# Fitting a minibinder to an HMA domain from Heyndrickxia

This site on an HMA domain-containing protein from Heyndrickxia posed a mixed chemical problem. Greasy side chains lay among charged ones, spread over helix, strand and loop, so a binder had to cover nonpolar surface without stranding polar groups away from water. The starting point was a helical minibinder of 91 residues. All structures and outcomes here were computed, and none was tested by experiment.

Target sequence: MENMTVYAKNATDPSQIQLIEHELKKMDGIERVLSDTNDGEIKIEFNPGQLTQREIITKMEELNVHLILEE

Starting binder: SRLRELMRQLEAAANDPEEFRRILEEIGRELVRVAPGYQDEARRFFRRMERQVRGLSSTDALLDAATQVMIGTAKILHRAAKRRAARAAQQ

Predicted starting complex, target first:
Amino acid sequence: MENMTVYAKNATDPSQIQLIEHELKKMDGIERVLSDTNDGEIKIEFNPGQLTQREIITKMEELNVHLILEE
Amino acid sequence: SRLRELMRQLEAAANDPEEFRRILEEIGRELVRVAPGYQDEARRFFRRMERQVRGLSSTDALLDAATQVMIGTAKILHRAAKRRAARAAQQ
């Protein structure tokens, strides 16, 4: 099991967050998805033998999750 | 932003390991510049990433490394932004 944390610009809408969590949890190898709407934090626990970080990031981009990379 | 552009360049360099390593070093320097409260964490993270990519030559391995760099950089930027906001609230 590995953990990754990402930060999303528009992850403050409860129904958007629910969709993101629901779709990520469908992926084989995802164990847990936890969101904190206060700062857009999404914590993902996954099996690295089944899923890579890159595959997870690609899926999040398909869901229009806008990952924060700004100061 | 400078970091977003460098991250795009890193991904584009995944078929050129020497260029990839050059851009990786540049991202590390830029992160240290923009997140001064987290310089040691940024340097430790980028030293680890540089060790991991040493000897990698496949495009898929380098693309995976670029994803790790993006995720780790975003975490440090997030911490720096929270620290900045907390310090401003104490004025």

The binder's fourth helix supplied most of the initial interface, running from the target's Arg54 past Ile57 and Leu69 to Tyr7 and Asp39. Its first two helices met the target's tail, Leu67 to Glu71. Each variant was made from the best design so far and compared with it.

## 1. Binder position 4

With alanine in place of Arg4, the binder was predicted to bind worse. The arginine, in the first helix, had formed a salt bridge with the target's Glu70 and a hydrogen bond to the backbone of Leu67. Alanine only grazed the target's Leu69 and Glu70, and losing those polar links probably explained the decline. Arg4 stayed.

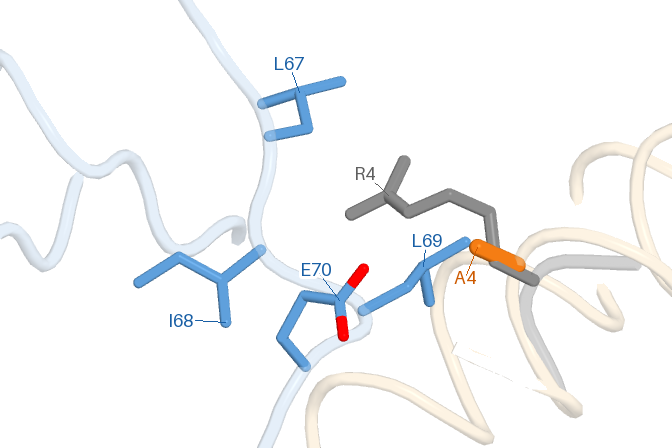
Alanine in place of Arg4 near the target's Leu67 to Glu70, with the old side chain gray, the new one orange and target residues blue. Dashes in these pictures mark polar contacts in a single prediction; only those that persist from model to model count as bonds in the text.

## 2. Binder position 4

Phenylalanine in place of Arg4 was predicted to bind worse as well. The ring made no lasting contact, and the binder's Ser1 lost its hydrogen bond to the target's Glu70. Bulk was apparently no substitute for charge and hydrogen bond donors, so the starting design stood.

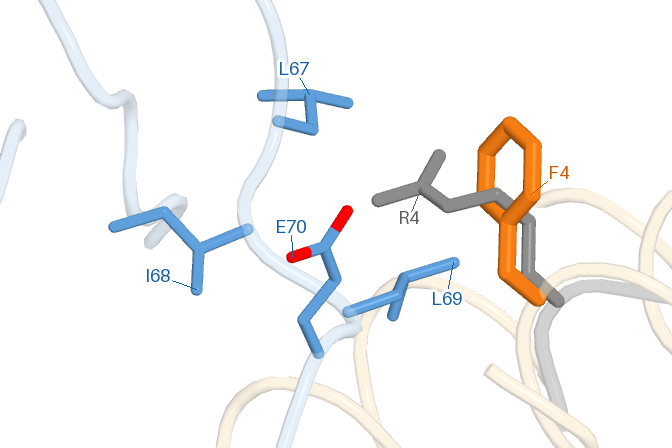
Phenylalanine in place of Arg4, with the target's Leu67 to Glu70.

## 3. Binder positions 4 and 63

Leucine in place of Arg4, with alanine in place of Leu63, gave a variant predicted to bind worse. Leu4 merely brushed the target's Glu70, and the binder's Met7 and Met70 came off the target's Leu69. In the fourth helix, Ala63 still rested against the target's Arg54. Losing the arginine was a plausible cause, though Ala63 could have contributed. Neither replacement was kept.

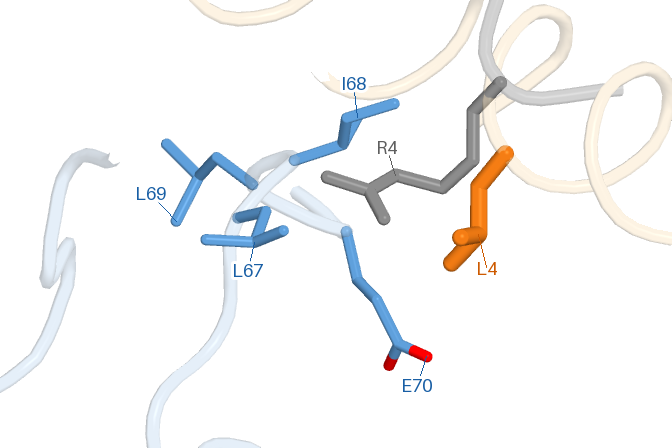
Leucine in place of Arg4, with the target's Leu67 to Glu70.

## 4. Binder position 3

With alanine in place of Leu3, the binder was predicted to bind better. Both side chains made only glancing contact with the target's Leu69. The neighboring Arg4 now packed against that leucine, while the binder's Met70 left it and Ser1 lost its hydrogen bond to the target's Glu70. The smaller residue may have let the first helix settle differently, but these mixed changes offered no clear explanation. This became the best design so far.

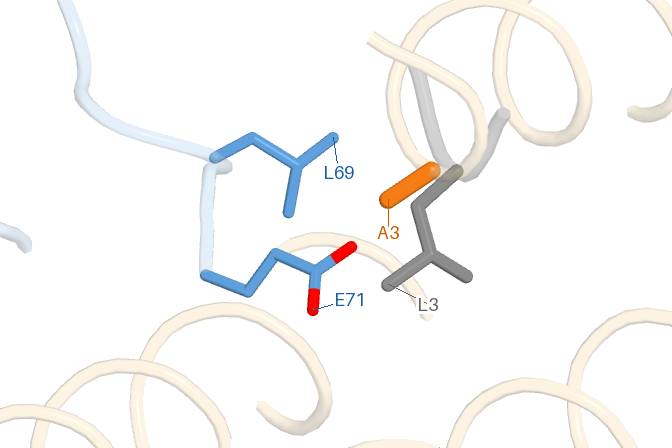
Alanine in place of Leu3, with the target's Leu69 and Glu71.

## 5. Binder position 75

Methionine in place of Lys75 was predicted to bind far worse, and the complex could not be modelled reliably. The lysine, in the fourth helix, had only lightly touched Thr5 and Tyr7 on the target's strand. Methionine offers similar length without the charge, but such faint contacts did not account for so large a drop. Lys75 was retained.

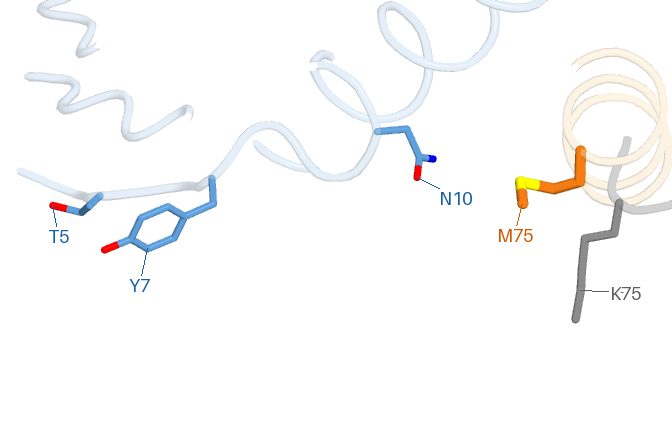
Methionine in place of Lys75, with the target's Thr5, Tyr7 and Asn10.

## 6. Binder position 78

The variant with valine in place of His78 was predicted to bind far worse and had no dependable binding arrangement. Histidine had lain against the target's Tyr7 and Asp39 and hydrogen bonded to the aspartate. Short, branched valine offers neither a flat ring nor a polar group, so it probably suited neither partner. His78 stayed.

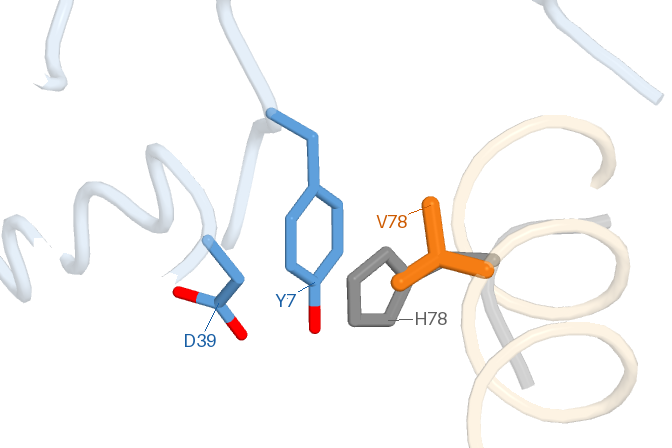
Valine in place of His78, with the target's Tyr7 and Asp39.

## 7. Binder position 64

Serine in place of Asp64 left the binder predicted to bind far worse. The aspartate's salt bridge with the target's Arg54 vanished, and serine found no stable partner. Farther away, the binder's Arg4 and Val34 lost their packing on the target's Leu69 and Glu71, respectively. That suggested the charge pair helped position the whole binder, and Asp64 was kept.

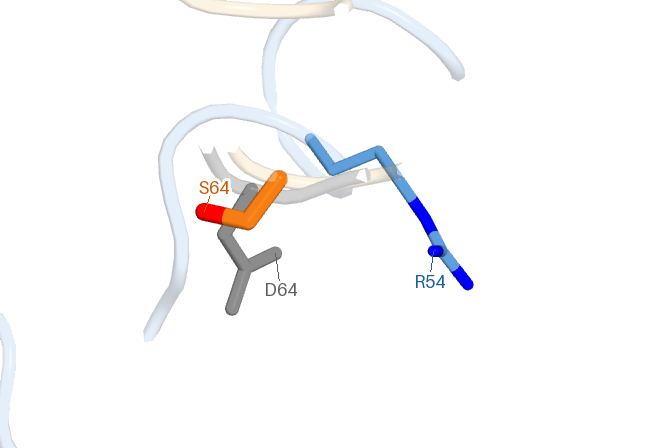
Serine in place of Asp64, with the target's Arg54.

## 8. Binder position 74

With arginine in place of Ala74, the design was predicted to bind far worse, with no trustworthy placement on the target. Alanine had sat just within reach of the target's Tyr7, Ile68 and Leu69. A long, charged side chain probably could not fit in this close, largely nonpolar spot. The replacement was dropped.

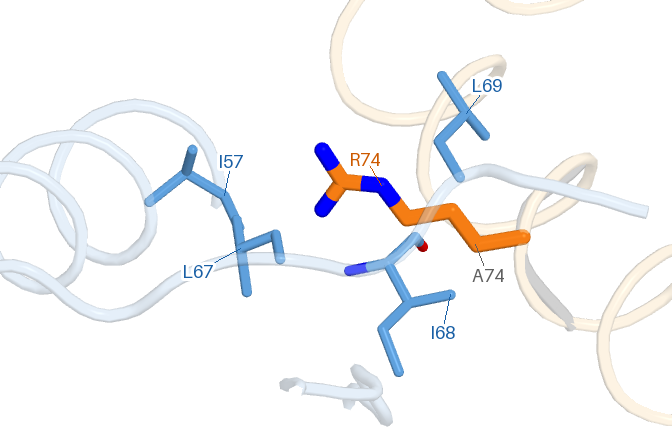
Arginine in place of Ala74, overlaid on the earlier design's pose, with the target's Ile57, Leu67, Ile68 and Leu69.

## 9. Binder position 74

Serine in place of Ala74 was predicted to bind better. Where alanine had made only slight contact, serine packed against the target's Leu67 and hydrogen bonded to the backbone of Ile68. The binder's Met70 regained the target's Leu69, and Ser1 took over from Leu77 in packing on the target's Glu70. A hydroxyl seemed small enough to fit while satisfying an exposed backbone group. Ser74 joined Ala3 in the best design so far.

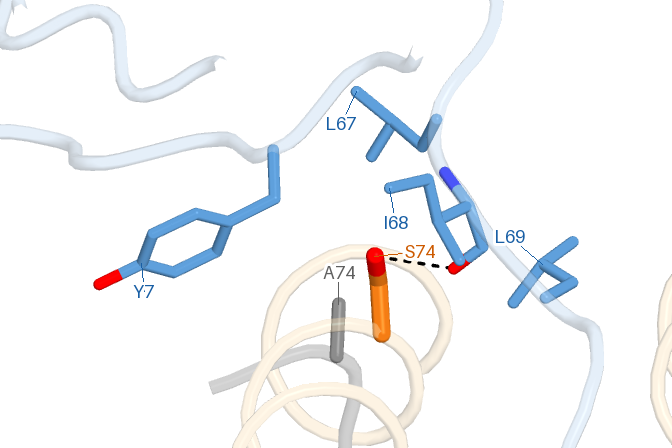
Serine in place of Ala74, with the target's Tyr7, Leu67, Ile68 and Leu69.

## 10. Binder positions 7 and 71

A variant with leucine in place of Met7 and phenylalanine in place of Ile71 was predicted to bind far worse. Met7 had covered the target's Leu69, and Ile71 had fitted against Gln53 and Ile57 on the target's helix. No reliable complex emerged. Both replacements preserved nonpolar character, which hinted that shape mattered, but either could have been responsible. Both were discarded.

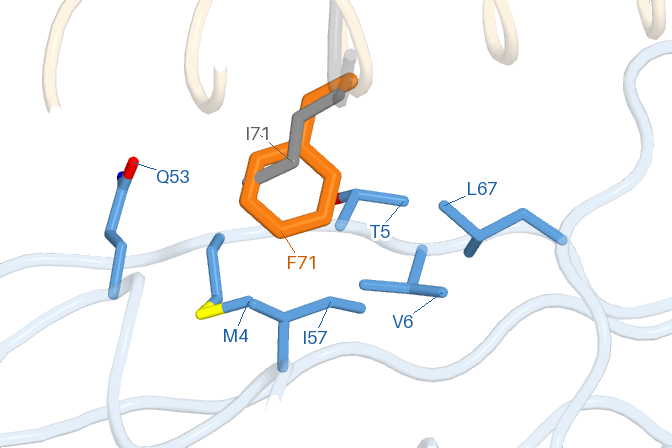
Phenylalanine in place of Ile71, with target residues including Met4, Gln53, Ile57 and Leu67.

## 11. Binder positions 30 and 71

Aspartate in place of Glu30, together with alanine in place of Ile71, was predicted to bind far worse, again without a credible pose. Glu30, in the second helix, had sat near the like-charged Glu71 of the target, and aspartate preserved that charge. Alanine probably left the target's Gln53 and Ile57 poorly covered, although its effect was not isolated. Neither was carried forward.

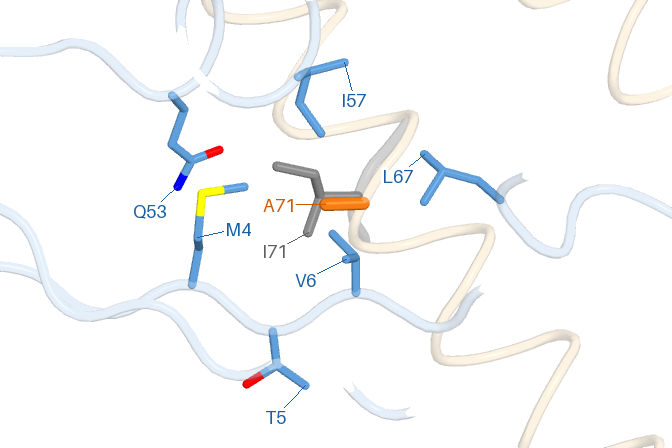
Alanine in place of Ile71, with target residues including Met4, Gln53, Ile57 and Leu67.

## 12. Binder position 63

With histidine in place of Leu63, the binder was predicted to bind worse. Both residues packed against the target's Arg54, and the binder's Met70 even gained contact with the target's Leu67, so the contacts left the result unexplained. Leucine may simply have suited the arginine's hydrocarbon stem better than a polar ring did. It stayed.

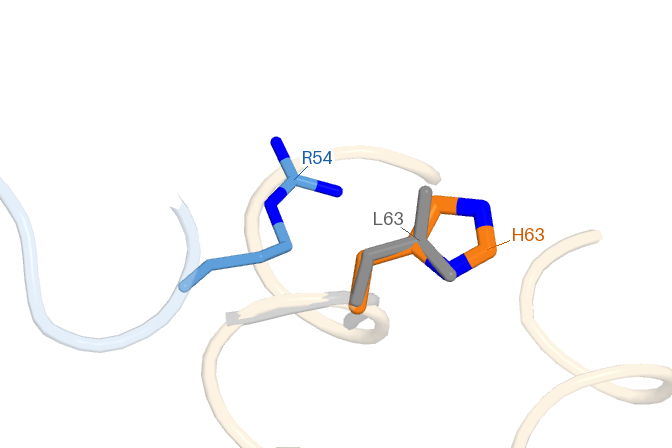
Histidine in place of Leu63, with the target's Arg54.

## 13. Binder positions 4 and 67

The pairing of leucine in place of Arg4 and serine in place of Thr67 was predicted to bind far worse. Leu4 still touched the target's Leu69 but gave up the Glu70 salt bridge and the hydrogen bond to Leu67. Ser67, lacking threonine's methyl group, held the target's Arg54 but lost Gln53 and Ile57. Packing shifted elsewhere too, and the binder's Glu11 approached the target's like-charged Glu61. Weakening two separate regions may have compounded the cost, and neither replacement was kept.

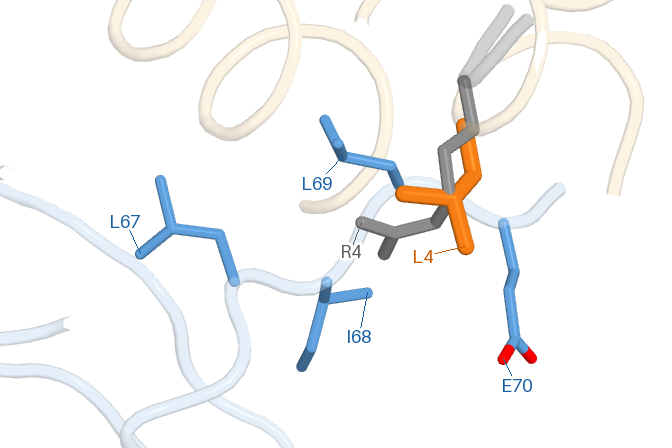
Leucine in place of Arg4, with the target's Leu67 to Glu70.

## 14. Binder positions 60 and 64

With glycine in place of Asp60 and isoleucine in place of Asp64, the variant was predicted to bind far worse and could not be placed with confidence. Both aspartates had formed salt bridges with the target's Arg54, which neither newcomer could do. Glycine may also have loosened the helix. The aspartates remained.

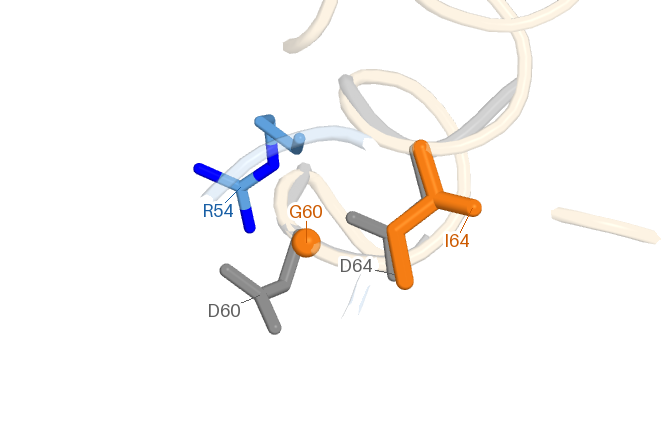
Glycine in place of Asp60 and isoleucine in place of Asp64, overlaid on the earlier design's pose, with the target's Arg54.

## 15. Binder positions 1 and 64

Glycine in place of Ser1, plus threonine in place of Asp64, was predicted to bind worse. The terminal serine had hydrogen bonded to the backbone of the target's Leu69 and packed on Glu70, whereas glycine bonded to Glu70 through its own backbone. Thr64 scarcely reached the target's Arg54. The missing salt bridge was the likelier cause, given the earlier serine variant at 64, though this decline was smaller. Both replacements were set aside.

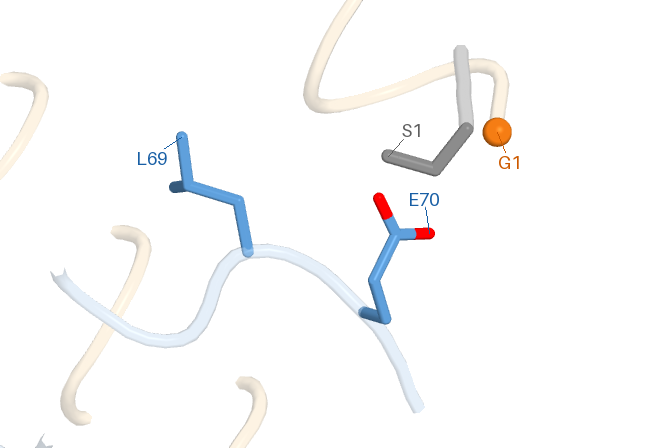
Glycine in place of Ser1, with the target's Leu69 and Glu70.

## 16. Binder position 5

With arginine in place of Glu5, the binder was predicted to bind about as well as before. Neither residue made sustained contact with the target, which probably explained why reversing this charge in the first helix mattered so little. The best design so far kept Glu5.

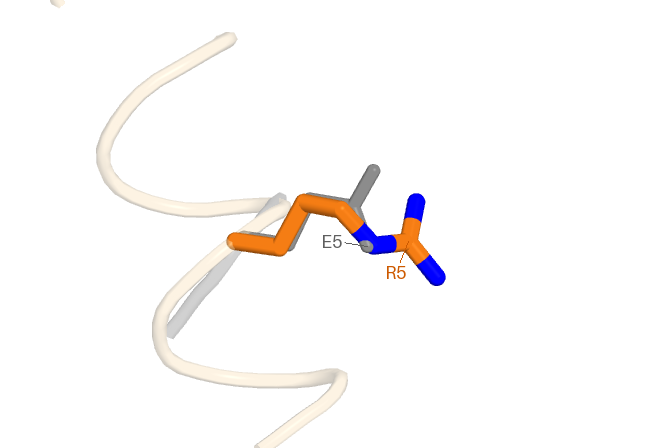
Arginine in place of Glu5, with no target residue close enough to be drawn.

## 17. Binder positions 30 and 70

Histidine in place of Glu30, combined with lysine in place of Met70, was predicted to bind better. His30 packed against and hydrogen bonded to the target's Glu71, where two negative charges had faced each other. Lys70 traded methionine's contact with the target's Leu69 for packing on Leu67 and a salt bridge with Glu61. The binder's Ser1 also met the target's Glu71, as did backbone hydrogen bonds from Arg2 and Ala3. Both replacements plausibly suited this acidic surface, but neither could be credited alone. Both were kept.

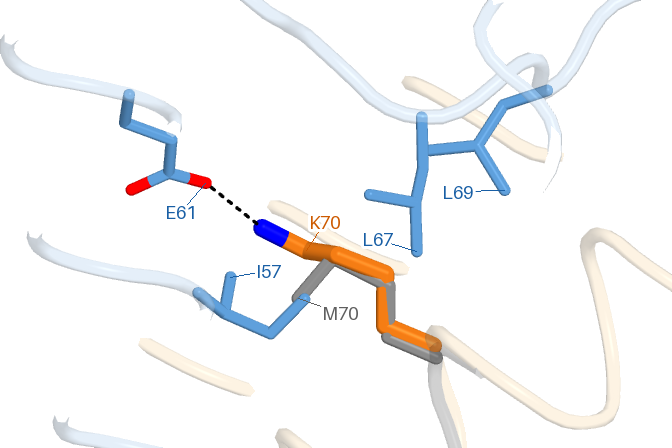
Lysine in place of Met70, with the target's Ile57, Glu61, Leu67 and Leu69.

## What this target wants from a binder

The best design overall carried Ala3, His30, Lys70 and Ser74. It was predicted to bind far better than the starting design, with a confidently modelled interface.

Final binder: SRARELMRQLEAAANDPEEFRRILEEIGRHLVRVAPGYQDEARRFFRRMERQVRGLSSTDALLDAATQVKIGTSKILHRAAKRRAARAAQQ

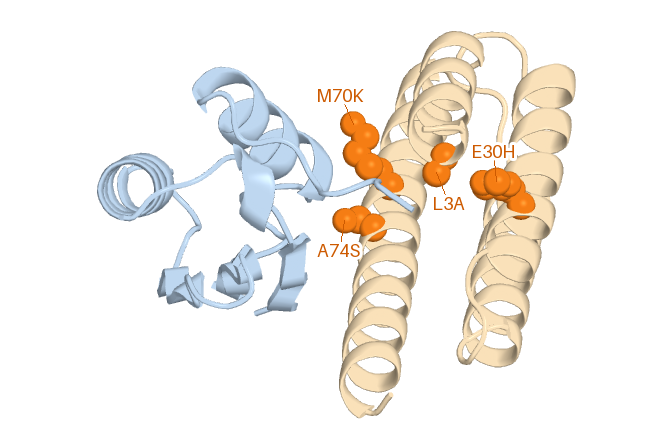
The final complex, with the target pale blue, the binder pale orange and side chains that differ from the start as orange spheres.

The predictions favored matching the target's charges locally. Its Arg54 was best met by the binder's Asp64 and Asp60, with Leu63 alongside. Its acidic tail favored arginine at binder position 4, which no nonpolar replacement matched. As a pair, His30 and Lys70 were favored opposite the target's Glu71 and Glu61.

Between these charges, the predictions favored a close fit: a small residue at binder position 3, a small hydroxyl at 74 to reach the target's backbone, and His78 against the target's Tyr7 and Asp39. Lys75 was preferred to methionine for unclear reasons. The binder's Thr67 and Ile71 covered the target's helix and Met7 covered its Leu69, although these were only changed in combinations.

The predictions argued against removing the charge at binder positions 4 or 64, putting a long side chain at 74, or trading polar residues at 75 and 78 for greasy ones.